# Fitting an antibody to a lysine-rich helix

Lysine presents a binder with two kinds of chemistry: a charged tip that seeks acids or hydrogen-bond partners, and a hydrocarbon stem that can rest against nonpolar groups. The site on this target, a helix-turn-helix from Halanaerobium, put a cluster of lysines beside an exposed isoleucine. The binder was an antibody Fv, with heavy (HC) and light (LC) chains each numbered sequentially.

Target: MSAKLAQKIKRLRKEQNLTQIKLAKKAGIAQSFLSNIENDLQSPSLKNLEKISKALDISLPDLLK

Starting design: VH: EVQLLQSGAELVRPGALVKLSCKASGFPLTRIDVHWVKQRPEQGLEWFGWIMPRTGFTIYDPKFQGKASITADTSSNTAYLQLSSLTSEDTAVYYCAGLLLDSEALQYWGQGTSVTVSS VL: DVLMTQTPLSLPVSLGDQASISCRSSQSLQISDGNNILEWYLQKPGQSPKLLIYKASNRFSGVPDRFSGSGSGTDFTLKISRVEAEDLGVYYCFQSLFVPDTFGGGTKLEIK

Modelled complex:
Amino acid sequence: MSAKLAQKIKRLRKEQNLTQIKLAKKAGIAQSFLSNIENDLQSPSLKNLEKISKALDISLPDLLK
Amino acid sequence: EVQLLQSGAELVRPGALVKLSCKASGFPLTRIDVHWVKQRPEQGLEWFGWIMPRTGFTIYDPKFQGKASITADTSSNTAYLQLSSLTSEDTAVYYCAGLLLDSEALQYWGQGTSVTVSS
Amino acid sequence: DVLMTQTPLSLPVSLGDQASISCRSSQSLQISDGNNILEWYLQKPGQSPKLLIYKASNRFSGVPDRFSGSGSGTDFTLKISRVEAEDLGVYYCFQSLFVPDTFGGGTKLEIK
């Protein structure tokens, strides 16, 4: 996973006024996992990226641009 | 000022359906998330669901899936709880509670709605 | 589900006493920024619950400074330095880090 993707997820979350806890709940993933993703410490699977994109209300292709 | 105002007490029969309301006063419902909490007579508090009124997104405790349906109508500034297939186990006070979007703490509480399921 | 265990179940006190209530979670409630996602609520007789403490140790607006929260990870404590009549009721700890969100079983603060 690139640092660009980690930063984009964090930016989109903040633009929607979501805490990491709320985004993680909305995506159905652990808060600690989302924290690691946003800090570029862990690479999400495609399945988890789909969950995150749906929770952020963005298509997976647009998230990955 | 800022209030969550809940609908009045309900006396219903087993198997019935009831819809409870929680109206935000003094602020738009879209500024908060709404949580629902159950309290059986002389017992503790039990969280069972949550809605983001701006999007309609909901999360339920799995134990309440099929029992509870949480919705929101931002045009009427009101959140709703529907309880179906009522049994004596559903006799309780139901609270709505709200928190600001940048917080996890339940700052605003409705007064509670008593639901009594009697045979 | 995260289990929240409160002790004691009932806490009889005289007015002016110090009271101490314990809450233990089955999983750590601390997140990477060091905050603990743990609240304390008071439900007075016949009333809705109200928020006392958030993030384990922060008093909510308007809460008297005789209330203090402490602890980290899995062990948390609420202290009342001088119990007043208005403090009587049931105290609940609450975690909102893991779904389903869960309350402790409650601690009833009552007069001896």
């Amino acid at each position: 996973m690139s640092a660009k993707l980690a930063q984009k997820i964090k930016r989109l979350r903040k633009e929607q006024n979501l805490t990491q806890i709320k985004l993680a709940k909305k995506a159905g993933i652990a808060q600690s996992f989302l924290s690691n993703i946003e800090n570029d410490l862990q690479s999400p699977s495609l399945k988890n990226l789909e969950k995150i994109s749906k929770a952020l209300d963005i298509s997976l292709p647009d998230l990955l641009k | 000022e800022v209030q969550l105002l809940q609908s009045g007490a309900e006396l219903v029969r087993p198997g019935a359906l009831v819809k409870l309301s929680c109206k935000a006063s003094g602020f738009p419902l879209t500024r908060i998330d709404v949580h629902w909490v159950k309290q059986r007579p002389e017992q503790g508090l039990e969280w069972f669901g949550w809605i983001m009124p701006r999007t309609g997104f909901t999360i339920y405790d799995p134990k309440f899936q099929g029992k509870a349906s949480i919705t929101a109508d931002t045009s009427s500034n009101t959140a709703y709880l529907q309880l179906s297939s009522l049994t004596s186990e559903d006799t309780a006070v139901y609270y709505c509670a709200g928190l600001l979007l940048d917080s996890e703490a339940l700052q605003y509480w409705g007064q509670g709605t008593s639901v009594t399921v009697s045979s | 589900d995260v289990l929240m265990t409160q002790t004691p179940l009932s806490l009889p006190v005289s007015l002016g006493d110090q009271a101490s209530i314990s809450c233990r979670s089955s999983q750590s409630l601390q997140i990477s920024d060091g905050n603990n996602i743990l609240e304390w609520y008071l439900q007075k007789p016949g009333q809705s619950p109200k928020l006392l403490i958030y993030k384990a140790s922060n008093r909510f607006s308007g809460v008297p400074d005789r209330f203090s929260g402490s602890g980290s990870g899995t062990d948390f404590t609420l202290k009342i330095s001088r119990v007043e009549a208005e403090d009587l009721g049931v105290y609940y700890c609450f975690q909102s880090l893991f779904v389903p969100d869960t309350f402790g079983g409650g601690t009833k603060l009552e007069i001896k």

At the start, HC D33 formed a salt bridge with target K22, and LC D101 did the same with target K25. HC F57 lay against target K26, while LC I37 and L97 covered target I21. All structures and binding effects here were computed, and none was measured.

## LC S96R and L97N

The backbone of LC S96 hydrogen-bonded to target K25, and LC L97 packed against target I21 and Q31. With both substitutions, predicted affinity fell sharply from that of the starting design. No reliable binding geometry emerged. Arginine may have been repelled by the lysines, and asparagine may have covered I21 poorly.

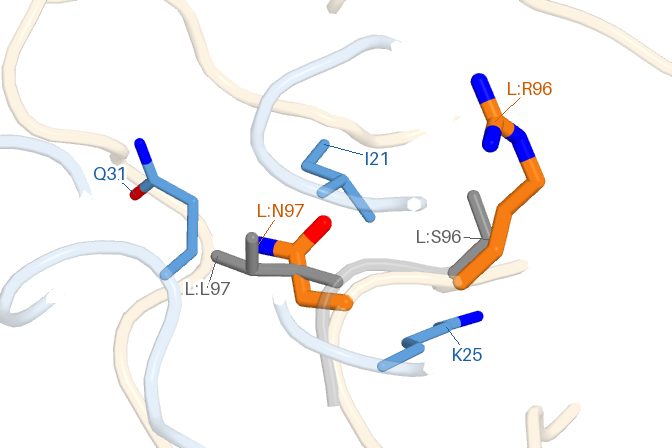
LC L97N and S96R near target I21, K25 and Q31, with old side chains gray, new ones orange and target residues blue. Dashes in these pictures mark polar contacts in a single prediction; only those that persist from model to model count as bonds in the text.

## HC M52E and I59V

HC M52 rested on target L18, and HC I59 on target K25. One would expect this variant to bind more tightly than the starting design, and it became the current lead.

HC E52 formed salt bridges with target K22 and K26, V59 only grazed K25 and K26, and HC W50 gained packing on K26. The added charge pairing probably outweighed the loss of hydrogen bonds from HC CDR3 to target K22 and T19.

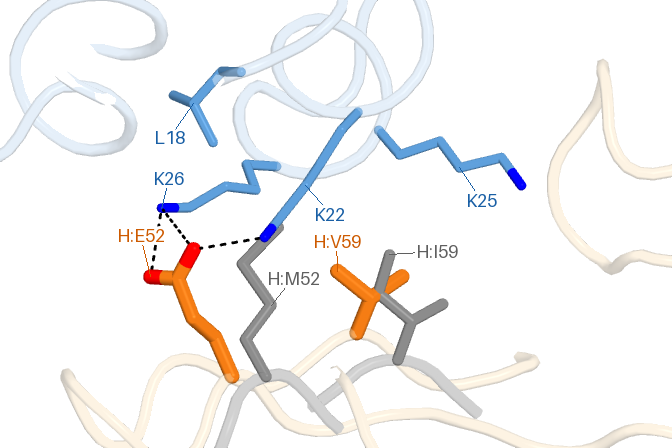
HC M52E and I59V beside target L18, K22, K25 and K26.

## HC E52Q and LC S96W

HC E52 bridged target K22 and K26, while LC S96 held K25 through its backbone. The variant plausibly bound far worse than the current lead. LC W96 kept that bond and reached target I21, but HC Q52 merely brushed target Q16, N17 and L18. Glutamine resembles glutamate without the charge, so the missing salt bridges were a likely cause.

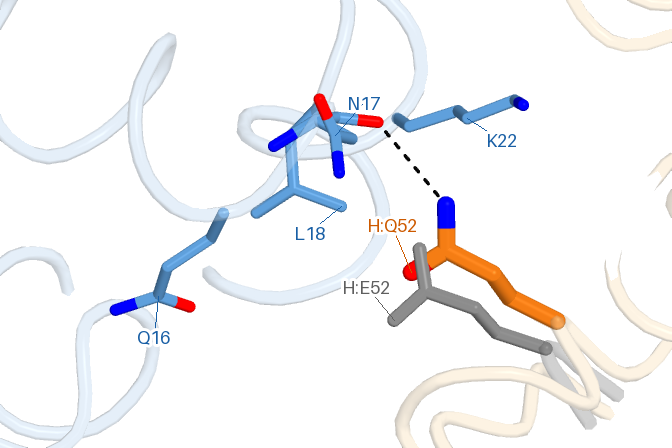
HC E52Q near target Q16, N17, L18 and K22, with the old binder overlaid on the new pose.

## HC D33P and LC S32N

HC D33 paired with target K22, and LC S32 now made only faint contact with target S35. These substitutions were predicted to destabilize the complex severely. The variant could not be placed with confidence. Proline removed a charge partner for K22 and may also have strained the loop.

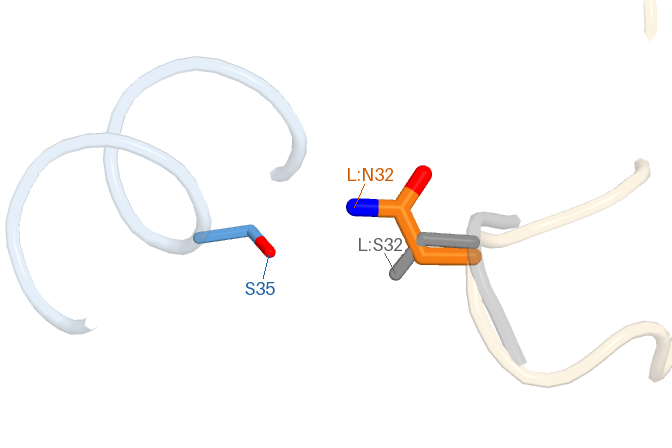
LC S32N near target S35, with the variant overlaid on the earlier pose.

## HC F57M and LC L97S

HC F57 packed on target K26, and LC L97 on target I21 and Q31. Modelled affinity dropped steeply, and the pose was uncertain. Trading a flat ring for a flexible chain, and leucine for a small polar residue, probably weakened nonpolar packing in both places.

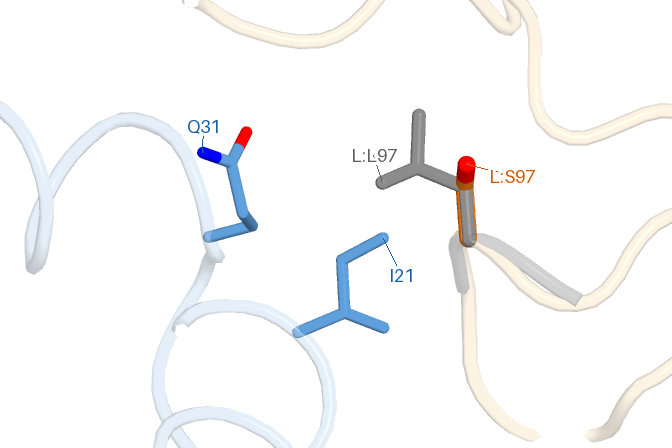
LC L97S near target I21 and Q31, with the variant overlaid on the earlier pose.

## HC R54T and LC D101F

HC R54 had no stable target contact, whereas LC D101 formed a salt bridge with target K25. One would expect much weaker binding than with the current lead. HC T54 stayed clear, LC F101 lay against K25, and neighboring contacts rearranged, with LC V99 leaving that lysine. Covering its stem apparently could not replace pairing with its charge.

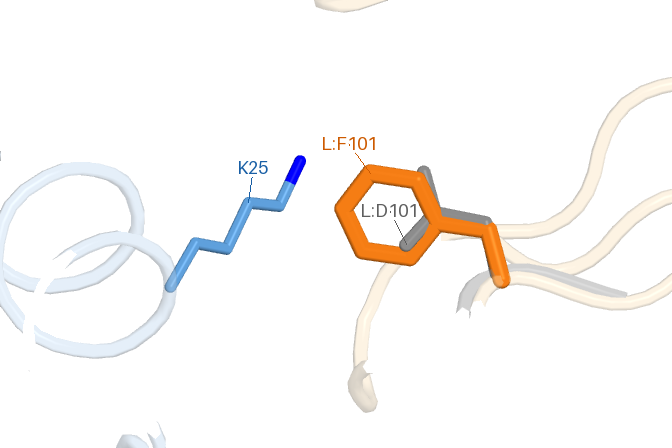
LC D101F beside target K25, with the old binder overlaid on the new pose.

## HC P28A and E52M

HC P28 made no lasting target contact, and HC E52 paired with target K22 and K26. Binding was predicted to be far worse. HC A28 remained out of contact, while the restored methionine returned to target L18 and HC W50 lost its packing on K26. This again suggested that the acid mattered.

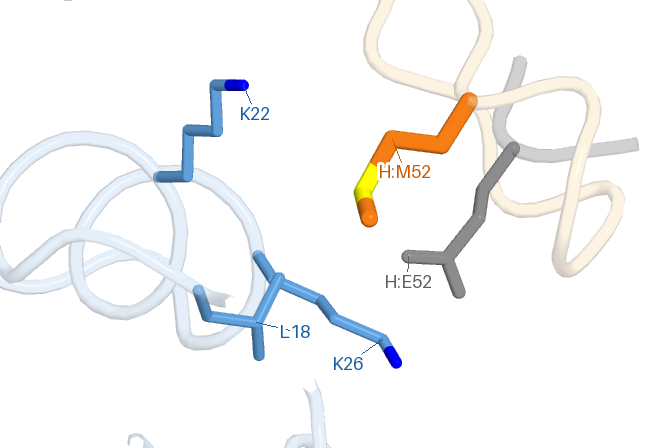
HC E52M among target L18, K22 and K26.

## HC L100P and LC F98S

Neither HC L100 nor LC F98 touched the target consistently. The substitutions stabilized the modelled complex, and this variant became the current lead.

HC P100 still had no steady contact, and LC S98 just skimmed target K25, so contacts did not explain the gain. Proline might have steadied the HC CDR3 loop.

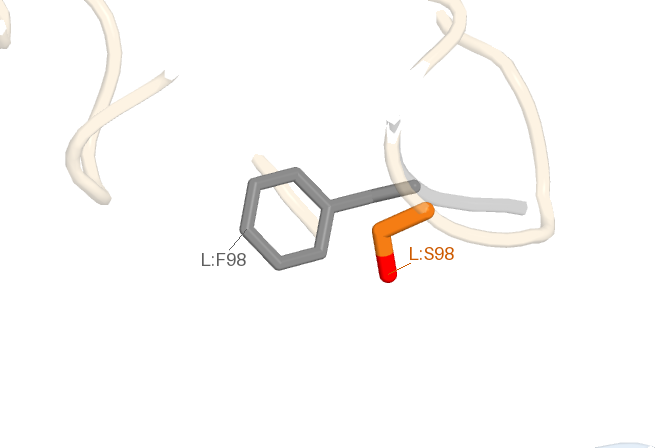
LC F98S, with no target residue close enough to draw.

## LC I31V and D101W

LC I31 leaned on target Q31, and LC D101 balanced the charge of target K25. With these substitutions, computed affinity decreased greatly, leaving no dependable pose. Valine offered less reach, but the stronger suspect was another exchange of the K25-facing acid for an aromatic ring.

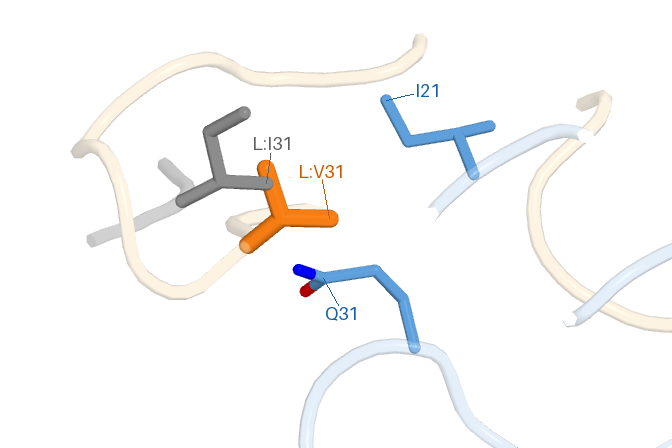
LC I31V near target I21 and Q31.

## HC F57Y and LC S96E

In the current lead, HC F57 packed against target K26, K54 and A55, and the LC S96 backbone bonded to target K25. One would expect this variant to bind more weakly.

HC Y57 gained a hydrogen bond to the K26 backbone but lost the K54 packing. LC E96 kept the backbone bond without forming a salt bridge. An acid that finds no partner can be costly to strip of water, though either substitution could have been responsible.

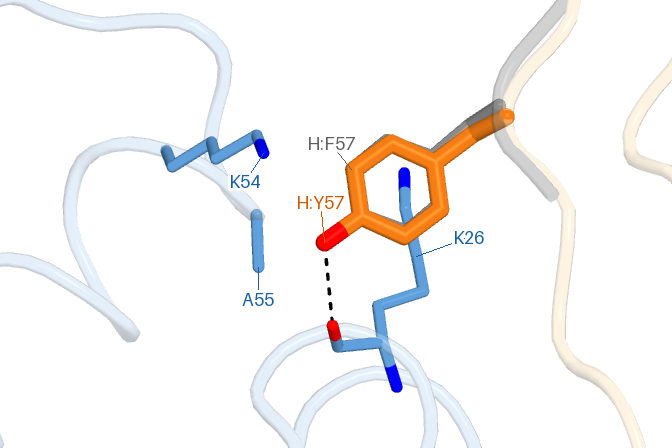
HC F57Y beside target K26, K54 and A55.

## HC E52Q and LC S32R

HC E52 engaged target K22 and K26, while LC S32 sat at the edge of contact with target S35. The variant plausibly bound much worse, and its position on the target was unresolved. Removing an acid and adding a base probably both worked against this positive surface.

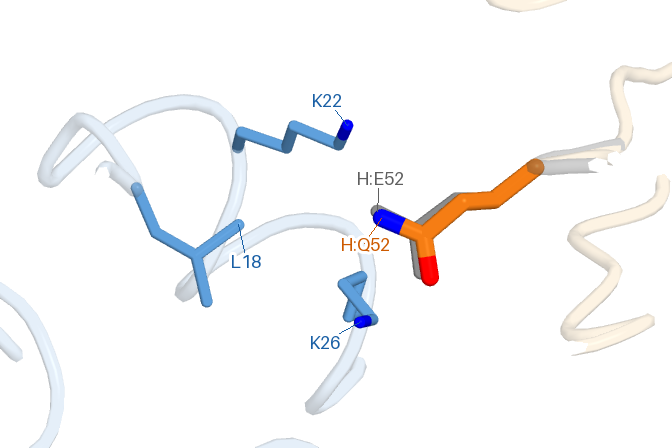
HC E52Q near target L18, K22 and K26, with the variant overlaid on the earlier pose.

## HC T55S and LC D33N

HC T55 and LC D33 both lacked steady target contacts. The substitutions left the predicted stability of the complex about the same, and the current lead was retained. Neither replacement engaged the target, suggesting that an acid mattered little when it had no target lysine to pair with.

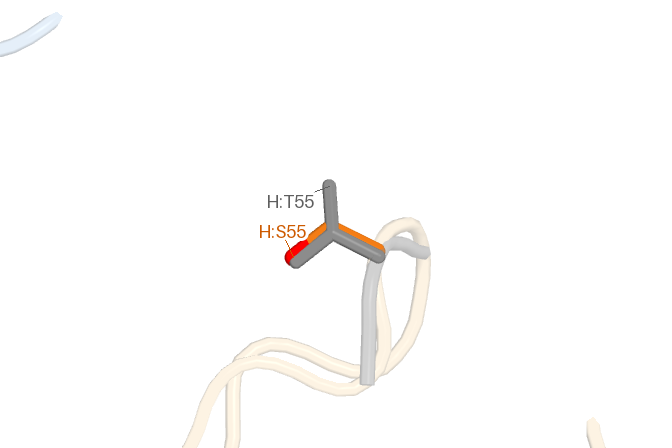
HC T55S, with no target residue within drawing range.

## HC D33N and LC S96G

HC D33 formed a salt bridge with target K22, and LC S96 made its backbone bond to target K25. Predicted affinity fell a long way.

LC G96 preserved its bond, but HC N33 lost steady contact and the pose shifted. HC W50 left target K22 and K26, and HC E52 lost its bridge to K22. The aspartate may have anchored this whole arrangement, although glycine could also have loosened the LC loop.

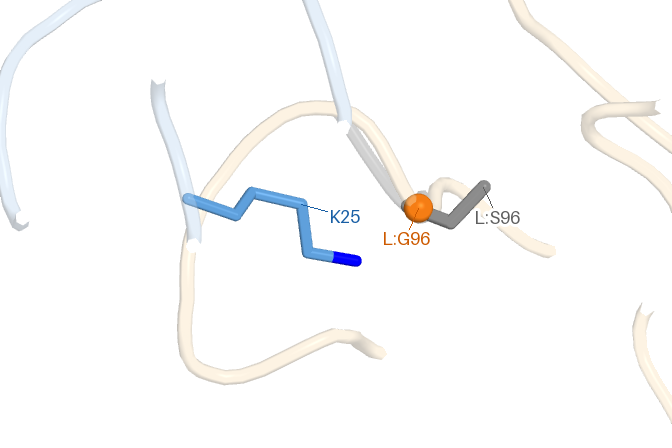
LC S96G beside target K25.

## HC V59E and LC V99D

HC V59 lightly touched target K25 and K26, and LC V99 packed on K25. One would expect far weaker binding than with the current lead. No trustworthy pose was found. These positions may have suited lysine stems, leaving the new acids partly buried or crowded against existing ones.

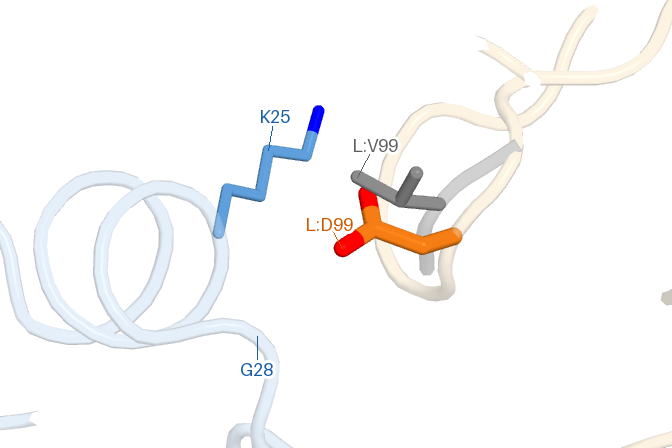
LC V99D near target K25 and G28, with the variant overlaid on the earlier pose.

## HC L99S and LC S32D

HC L99 had no persistent target contact, and LC S32 scarcely reached target S35. The variant was predicted to bind better and became the current lead.

HC S99 hydrogen-bonded to target K22, and LC D32 to target S35. The backbones of HC P100 and S103 also bonded to K22, and HC E104 regained its bond to target T19. HC E52 gave up its bridge to K22 but kept K26. The smaller serine may have let HC CDR3 close around the K22 tip.

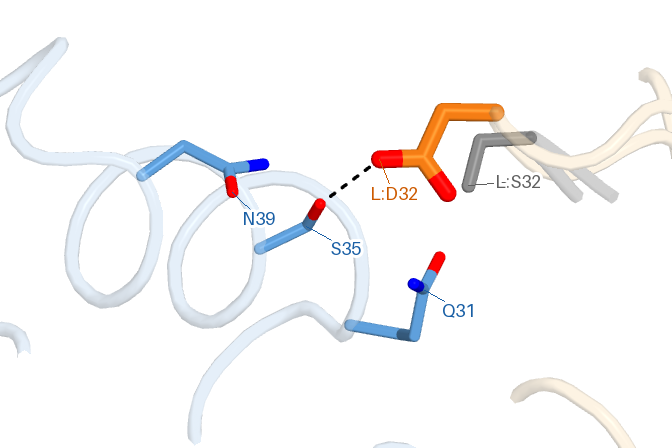
LC S32D near target Q31, S35 and N39.

## What this target wants

The best design carried HC M52E, I59V, L99S and L100P with LC S32D and F98S. It had a confidently modelled interface and was predicted to bind far better than the start.

Final design: VH: EVQLLQSGAELVRPGALVKLSCKASGFPLTRIDVHWVKQRPEQGLEWFGWIEPRTGFTVYDPKFQGKASITADTSSNTAYLQLSSLTSEDTAVYYCAGSPLDSEALQYWGQGTSVTVSS VL: DVLMTQTPLSLPVSLGDQASISCRSSQSLQIDDGNNILEWYLQKPGQSPKLLIYKASNRFSGVPDRFSGSGSGTDFTLKISRVEAEDLGVYYCFQSLSVPDTFGGGTKLEIK

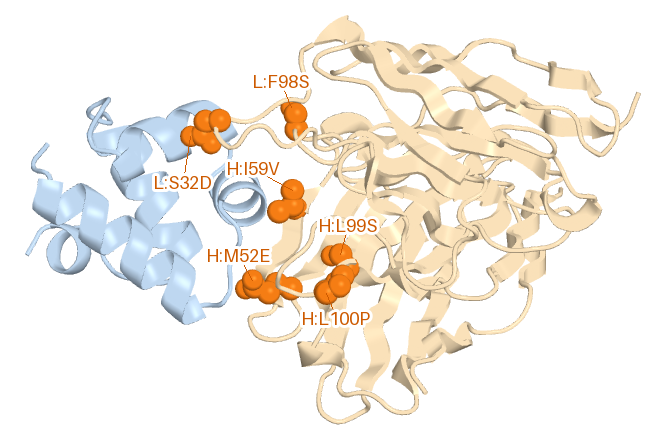
The final complex, with the target pale blue, the binder pale orange and side chains that differ from the start as orange spheres.

Substitutions always came in pairs, so individual roles remained inferences. Above all, the predictions favored a well-placed acid for each central lysine: HC D33 for target K22, LC D101 for target K25 and HC E52 for target K26. They also favored hydrogen-bond partners, with HC S99 and the nearby backbone at K22, HC E104 at target T19 and LC D32 at target S35.

Around these, the preferred design kept nonpolar packing: HC W50, F57 and V59 against K26, LC V99 against K25, LC I37 and L97 against target I21, and LC I31 against target Q31. LC 96 was best left as serine, since every variant replacing it fared worse, even when its backbone bond survived.

The predictions argued against neutralizing the paired acids, adding arginine at the interface, or making LC L97 polar. Extra negative charge was no general remedy: the favored pattern put acids at the lysine tips and nonpolar side chains along their stems.